# Fitting a nanobody to an acyl-CoA thioester hydrolase

How do you grip a protein surface that mixes proline rings, exposed backbone and long charged side chains? The rings offer nonpolar contact, but the polar groups are already well served by water, and a binder has to compensate for any water it displaces. That is the problem at this site on an acyl-CoA thioester hydrolase from Pseudomonadota.

Target sequence: MPKPQAWQLNPPSYPFSHRTETRFADMDVLGHINNVSMAGLFEHGRGMFNHAIEVQRRAPGQRWLIASVNLDYIAEAHFPEHVDIASGIARIGNSSWDIASAAFQGGECKATCITTIVLTNADGSAPIPDDLREEFERLRVKAA

Starting nanobody: EVQLVESGGGLVQAGGSLRLSCVASGIIFSRSAMAWYRQPPGNERDWVATIFPSPTLYADSVKGRFTVSRDNAKNTLYLQMNSLEPEDTATYYCWDYNSEIWGQGTLVTVSS

Predicted structure:
Amino acid sequence: MPKPQAWQLNPPSYPFSHRTETRFADMDVLGHINNVSMAGLFEHGRGMFNHAIEVQRRAPGQRWLIASVNLDYIAEAHFPEHVDIASGIARIGNSSWDIASAAFQGGECKATCITTIVLTNADGSAPIPDDLREEFERLRVKAA
Amino acid sequence: EVQLVESGGGLVQAGGSLRLSCVASGIIFSRSAMAWYRQPPGNERDWVATIFPSPTLYADSVKGRFTVSRDNAKNTLYLQMNSLEPEDTATYYCWDYNSEIWGQGTLVTVSS
């Protein structure tokens, strides 16, 4: 099942989006945004999404650690057009969650990304607090 | 409770312009993702545009001709439609992401 699901390609599936500019240095030798640069765009958009959730919800001594990142490249993105990184919560576990992101240029999905994050403290993984879980529920993607 | 009320539809000549409004109540308007959809006669509902707090994304068929904006003080979402074509004829709906509530729709007819 390597293909992204249809909902991932659809802008209304996401509750949040961040617009970022592309740079000349992002291009590969073929004139397209290279795969490493696309991963960096996802990292930035994910960071803006996490910032919007409000960092003060983290208790002292807790960390949000990335466990995995899965990218699927669908179509070529181009400089100098901006890229919109749409994001939402795709899965909520006991101590982990998935952020689904999609990169849009001109209304067309160019790539998708699923990131798994684990909440940790000094003792290892920790359960998601109720207030954070509530916020994740508000920010769920619409997968159907 | 969430309510969305569209207005501003009507008959317009090809090449003309029209501005639709969607007045919202019962939502935190400045934080909501909201969208415009349209349903041409006898067809499925099509996505037109989604406005997030920061960016707006448009379907290819309307890009450059349609503009979405919002007025947070009035809880109103706007769709400015320029260079209208007969293919733009449809009932236009606004939609709120969080509540999944649709408005009742406003009919736009573009004559050739």

Every structure and binding effect here is a computational prediction, with no experimental measurement behind it. Residues are numbered sequentially along each chain, without an antibody numbering scheme. Each round edits the binder and compares the result with the reference, meaning the best design so far.

## Round 1: Y to F at position 97

In the binder's CDR3 loop, Y97 rests against target S13, Y14, P15 and K142, and hydrogen-bonds to the backbone of S13 and R140. Removing its hydroxyl is expected to enhance affinity, and F97 enters the reference.

Phenylalanine gives up those side-chain bonds but keeps the packing and a bond from its own backbone to target K142. The hydroxyl may not repay the cost of leaving water.

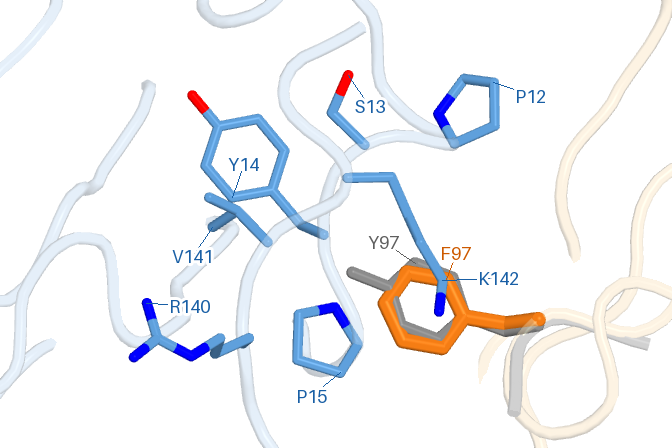
Y to F at position 97, with the old side chain gray, the new one orange, and target residues including S13, P15 and K142 blue. Each close-up shows one of several predicted models, with close polar atoms joined by dashes; some don't hold up in repeat predictions, and the text doesn't count them.

## Round 2: Y to R at position 58, A to T at position 59

In CDR2, binder Y58 shares a backbone-to-backbone hydrogen bond with target G107, which binder A59 only grazes. The variant is predicted to bind much worse, so the reference stands.

No reliable bound arrangement emerges. The new side chains might disturb the local backbone, but neither can be singled out.

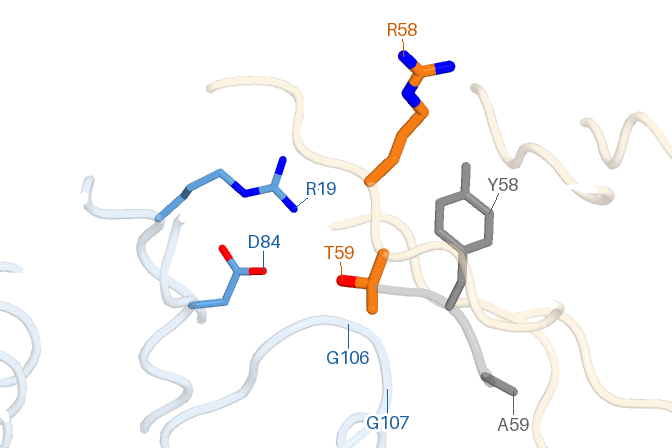
Y to R at position 58 and A to T at position 59, overlaid on the earlier pose near target G106 and G107.

## Round 3: P to D at position 55

Binder P55 lies against S17 and R19 on a target strand. Aspartate here is expected to reduce affinity sharply and is not kept.

The complex cannot be modelled with confidence. Although an acid could pair with target R19, target D84 is also nearby, and a charge may be a poor substitute for nonpolar packing.

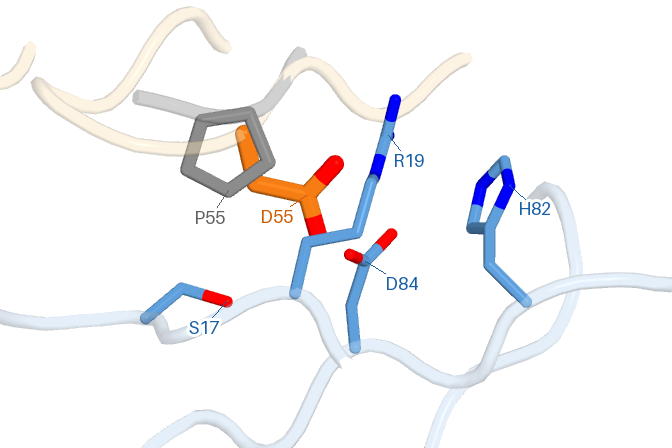
P to D at position 55, overlaid on the earlier pose beside target S17, R19 and D84.

## Round 4: L to I at position 57

L57 in the binder's CDR2 touches target P11, D84 and F104. With isoleucine, the design is predicted to bind better and becomes the reference.

I57 has the same partners, so the contacts alone do not explain the gain. Branching closer to the backbone may improve the fit or steady an extended stretch of chain.

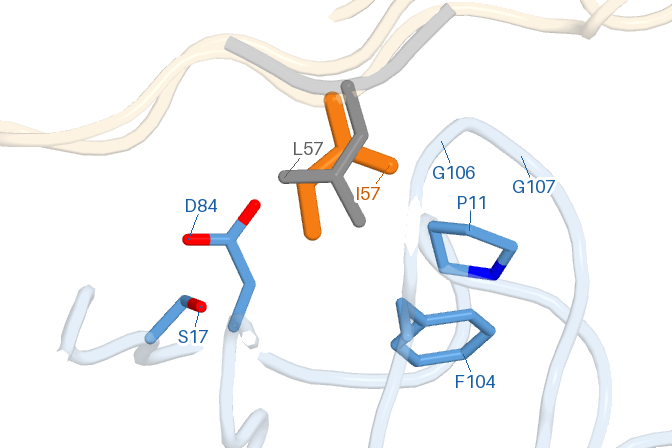
L to I at position 57 among target P11, D84 and F104.

## Round 5: I to P at position 57, F to H at position 97

Binder I57 meets target P11, D84 and F104, while binder F97 covers target S13 through P15 and K142. Together these edits are expected to reduce affinity greatly, and both are dropped.

The binder's placement becomes uncertain. Proline restricts the backbone and histidine makes the ring more polar, so either could be responsible.

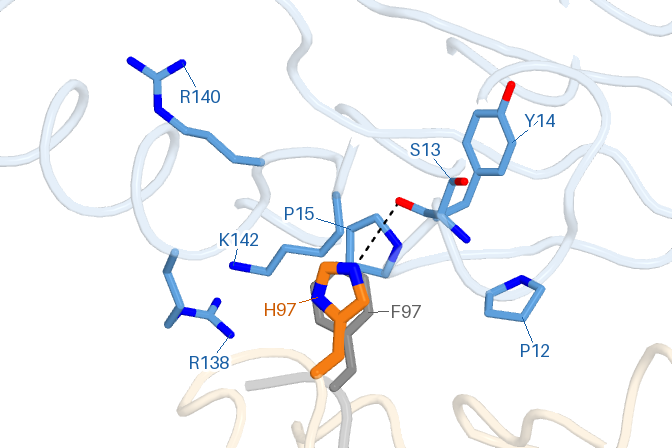
F to H at position 97 near target S13, Y14, P15 and K142.

## Round 6: T to S at position 56, F to L at position 97

The backbone of binder T56 hydrogen-bonds to target R19, and binder F97 sits against target S13 through P15 and K142. This pair is predicted to bind far worse, leaving the reference unchanged.

There is no dependable structure to inspect. Leucine is nonpolar but may miss contacts that a flat ring can make, although the loss of threonine's methyl group could also matter.

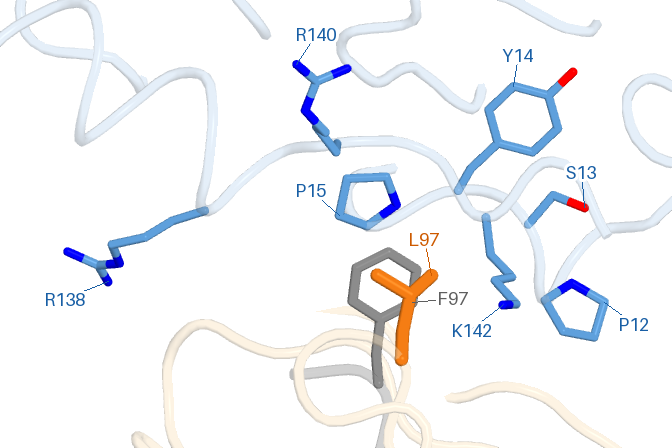
F to L at position 97 beside target S13 through P15 and K142.

## Round 7: F to P at position 97

Besides packing with its ring, binder F97 bonds to target K142 through its backbone. Proline is expected to reduce affinity severely, so F97 stays.

No convincing complex forms in the model. Proline removes both the aromatic surface and the backbone NH, and it may also bend CDR3 out of shape.

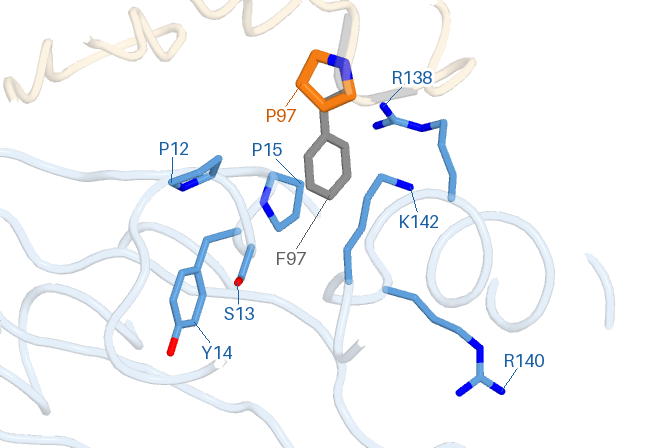
F to P at position 97, placed on the earlier pose near target Y14, P15 and K142.

## Round 8: T to A at position 56, F to Y at position 97

Binder T56 holds target R19 by a backbone bond, while binder F97 contacts target S13 through P15 and K142. The edited design is predicted to bind worse and is set aside.

A56 keeps the bond to R19, and Y97 bonds to the target backbone at S13, R140 and K142. Elsewhere, binder R31 gains a salt bridge to target E135, while binder Y37 loses contact with target P12. As in round 1, extra hydrogen bonds bring no net benefit, though alanine may share the blame.

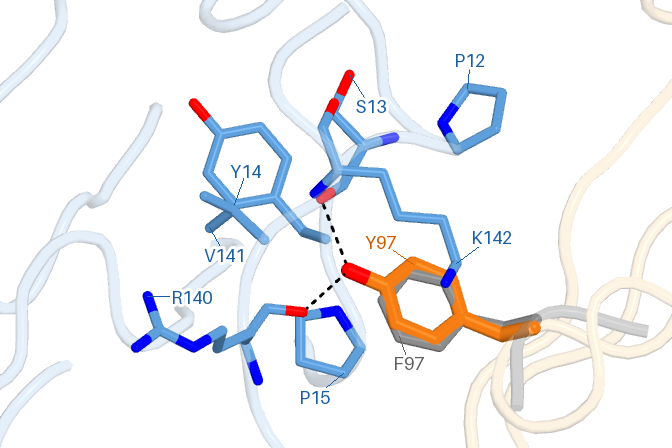
F to Y at position 97 with target P12 through P15, R140 and K142.

## Round 9: F to Y at position 52

F52 in the binder's CDR2 spreads across target Y14, P15, F16 and S17. Adding a hydroxyl leaves predicted affinity about the same, and the reference keeps F52.

Y52 preserves the packing and bonds to the backbone of target P11 and Y14, while binder R31 again pairs with target E135. The new bonds may roughly balance the cost of shedding water.

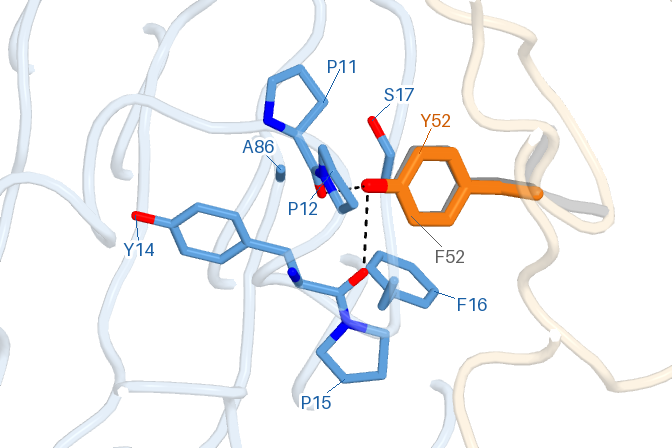
F to Y at position 52 alongside target P11 and Y14 through S17.

## Round 10: Y to G at position 58

Binder Y58 pairs its backbone with that of target G107. The glycine variant is predicted to bind much worse and is discarded.

G58 bonds to target R19 instead. Binder P55 loses its packing against target S17 and R19, and binder T56 loses its bond to R19, suggesting that CDR2 has shifted. Even a backbone contact may depend on a side chain to hold it in place.

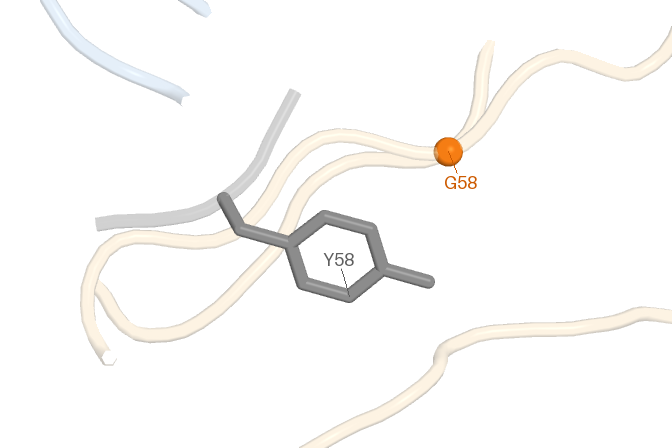
Y to G at position 58, with the old binder laid onto the new pose and no target residue near enough to draw.

## Round 11: E to Y at position 100

E100 in the binder's CDR3 lies along target K142 and forms a salt bridge with it. Tyrosine is expected to reduce affinity markedly, so the reference holds.

The model yields no trustworthy placement. Losing the negative charge, adding a bulky ring, or both could be the cause.

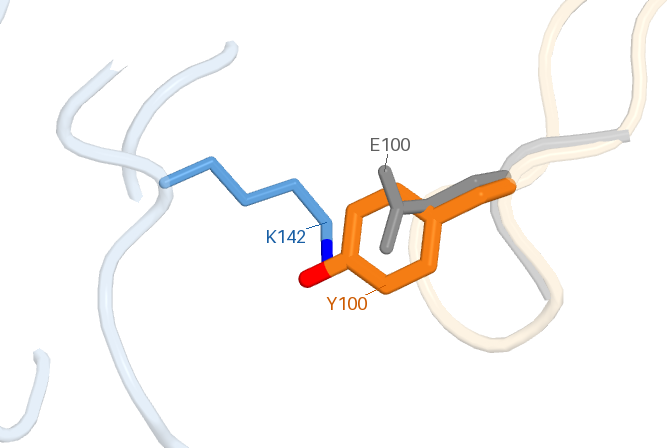
E to Y at position 100, superimposed on the earlier pose beside target K142.

## Round 12: A to T at position 33, N to Q at position 98

Binder A33 in CDR1 touches target P15, and binder N98 in CDR3 only just reaches target R138. The combination is expected to enhance affinity, and both edits are carried forward.

T33 hydrogen-bonds to the backbone of P15, and the longer Q98 settles against R138. Binder T50 also picks up contact with target P11 and P12. Each slightly larger side chain may close a gap, but their contributions cannot be separated.

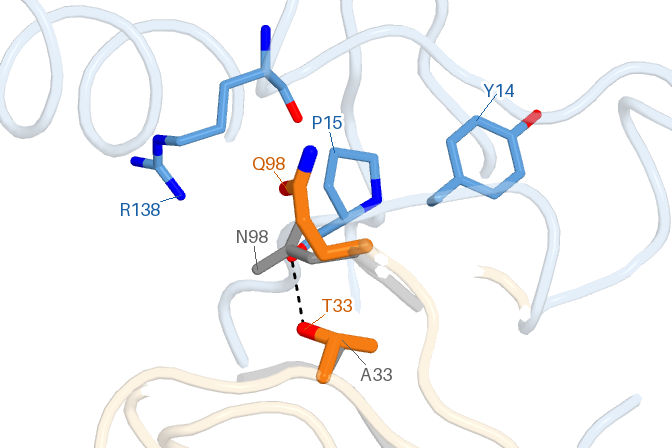
A to T at position 33 and N to Q at position 98 with target Y14, P15 and R138.

## Round 13: T to I at position 33, F to D at position 97

Binder T33 bonds to the backbone of target P15, a residue that binder F97 also touches, along with target S13, Y14 and K142. This variant is predicted to bind far worse, and neither edit survives.

Its contacts cannot be assigned reliably. Isoleucine lacks threonine's hydroxyl, and aspartate puts a charge where a nonpolar ring sat. Either change could be costly.

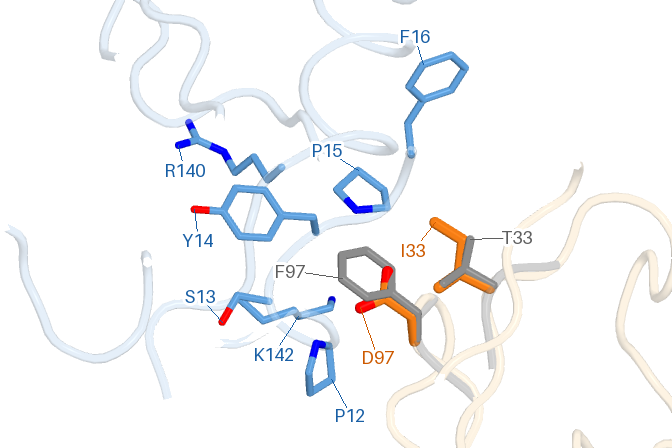
T to I at position 33 and F to D at position 97, overlaid on the earlier pose around target P15 and K142.

## Round 14: F to L at position 52

The ring of binder F52 spans target Y14 through S17. Replacing it with leucine is expected to reduce affinity steeply, and F52 remains.

No well-defined binding mode appears. Since tyrosine is tolerated here, the site probably needs a broad, flat face that leucine cannot supply.

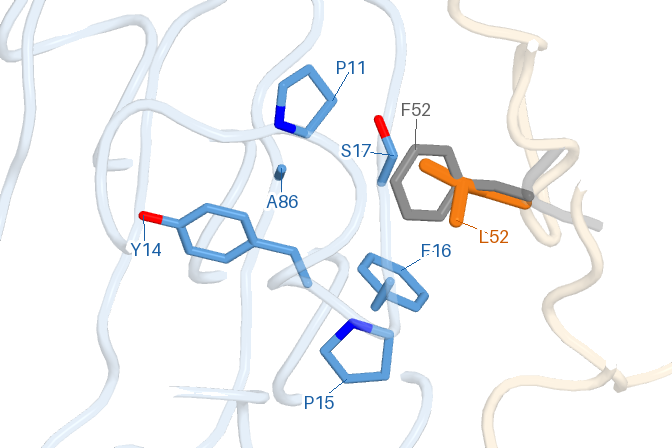
F to L at position 52 against target Y14, P15, F16 and S17.

## Round 15: E to D at position 100

Binder E100 makes both packing contact and a salt bridge with target K142. With the shorter acid, predicted binding is essentially unchanged, and the reference retains E100.

D100 only brushes the lysine, while binder W95 gains contact with it, perhaps in compensation. The salt bridge itself looks dispensable, so the tyrosine result in round 11 more likely reflects bulk or the loss of nearby negative charge.

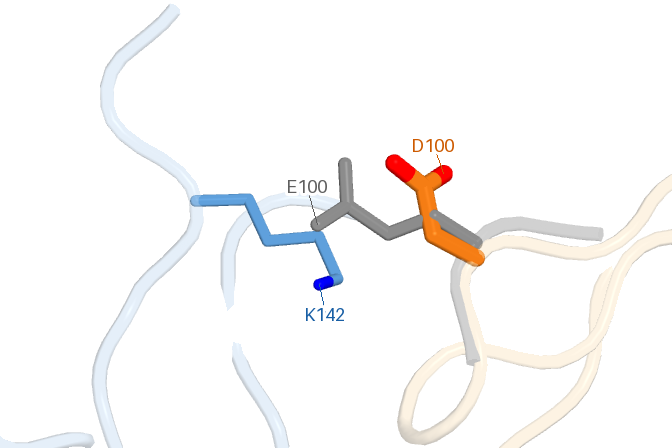
E to D at position 100 next to target K142.

## Round 16: R to Y at position 31, I to R at position 57

Binder R31 in CDR1 sits near another positive charge, target R138, while binder I57 nestles among target P11, D84 and F104. The result is predicted to bind much worse and is not adopted.

Where this binder would sit is unclear. Crowding a long, charged arginine against P11 and F104 may outweigh any relief of repulsion, but neither edit is tested alone.

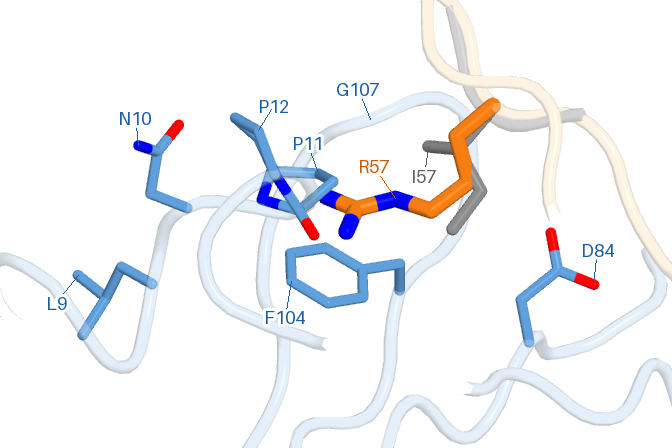
I to R at position 57, set on the earlier pose among target P11, D84 and F104.

## Round 17: P to V at position 55, E to D at position 100

Binder P55 contacts target S17 and R19, and binder E100 pairs with target K142. This design is predicted to bind better and takes over as the reference.

V55 lies against target H18, R19 and D84. Binder D100 again makes little contact with K142 as binder W95 meets it, and binder T50 loses its contacts with target P11 and P12. Because D100 alone makes little difference in round 15, valine is the likelier source of the gain, perhaps through a closer fit to the target's strands.

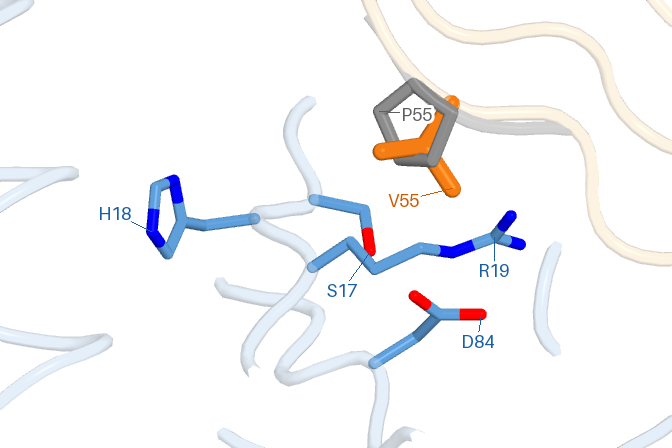
P to V at position 55 beside target S17, H18, R19 and D84.

## Round 18: F to N at position 52

Binder F52 still covers target Y14 through S17. Asparagine is expected to reduce affinity greatly, so the reference stays as it is.

N52 merely skims target P15, F16 and S17. A small polar amide apparently cannot replace the ring's contact area.

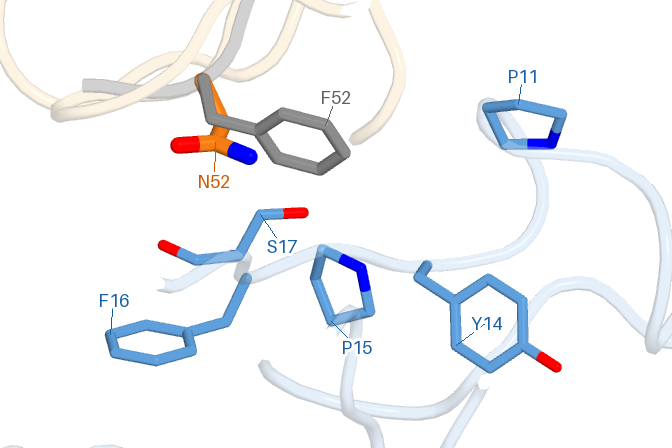
F to N at position 52 near target Y14 through S17.

## The final design

The design from round 17 is the best overall and is predicted to bind far better than the starting nanobody. It carries T33, V55, I57, F97, Q98 and D100, and its interface is modelled with confidence.

Final sequence: EVQLVESGGGLVQAGGSLRLSCVASGIIFSRSTMAWYRQPPGNERDWVATIFPSVTIYADSVKGRFTVSRDNAKNTLYLQMNSLEPEDTATYYCWDFQSDIWGQGTLVTVSS

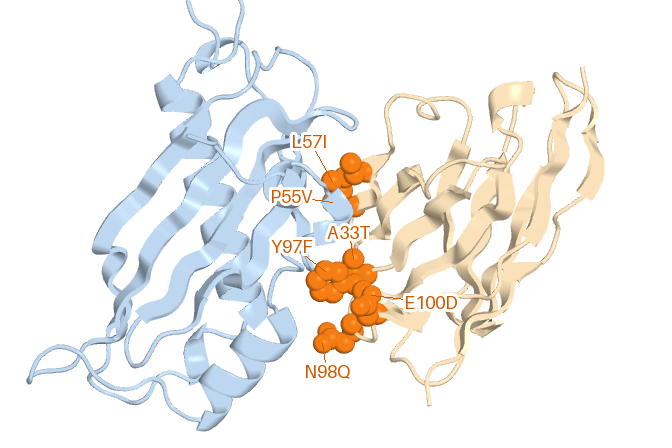
The final complex, with the target pale blue, the binder pale orange, and side chains that differ from the start as orange spheres.

## What this target wants from a binder

The predictions favor aromatic rings around target P15. Binder position 52 accepts F or Y, while L and N fare badly. Position 97 does best with F, which beats Y and P in direct comparisons. H, L and D there appear only in much poorer paired variants.

Along the target's strands, the models favor compact, branched nonpolar side chains at binder positions 55 and 57. Binder T56 and Y58 are worth preserving for their backbone bonds to target R19 and G107, as are framework Y37 and W47, which together cover target P11 and P12.

Polar residues suit the remaining spots. Binder T33 and Q98 are favored as a pair, and in the final model they bond to the backbone of target P15 and R138, respectively. Either acid serves at binder position 100 near target K142, where tyrosine does poorly.

The predictions argue against giving up the ring at binder position 52, 58 or 97, and against swapping nonpolar packing for charge. They also give no reason to add hydrogen bonds for their own sake, since on this surface close fit appears to matter more.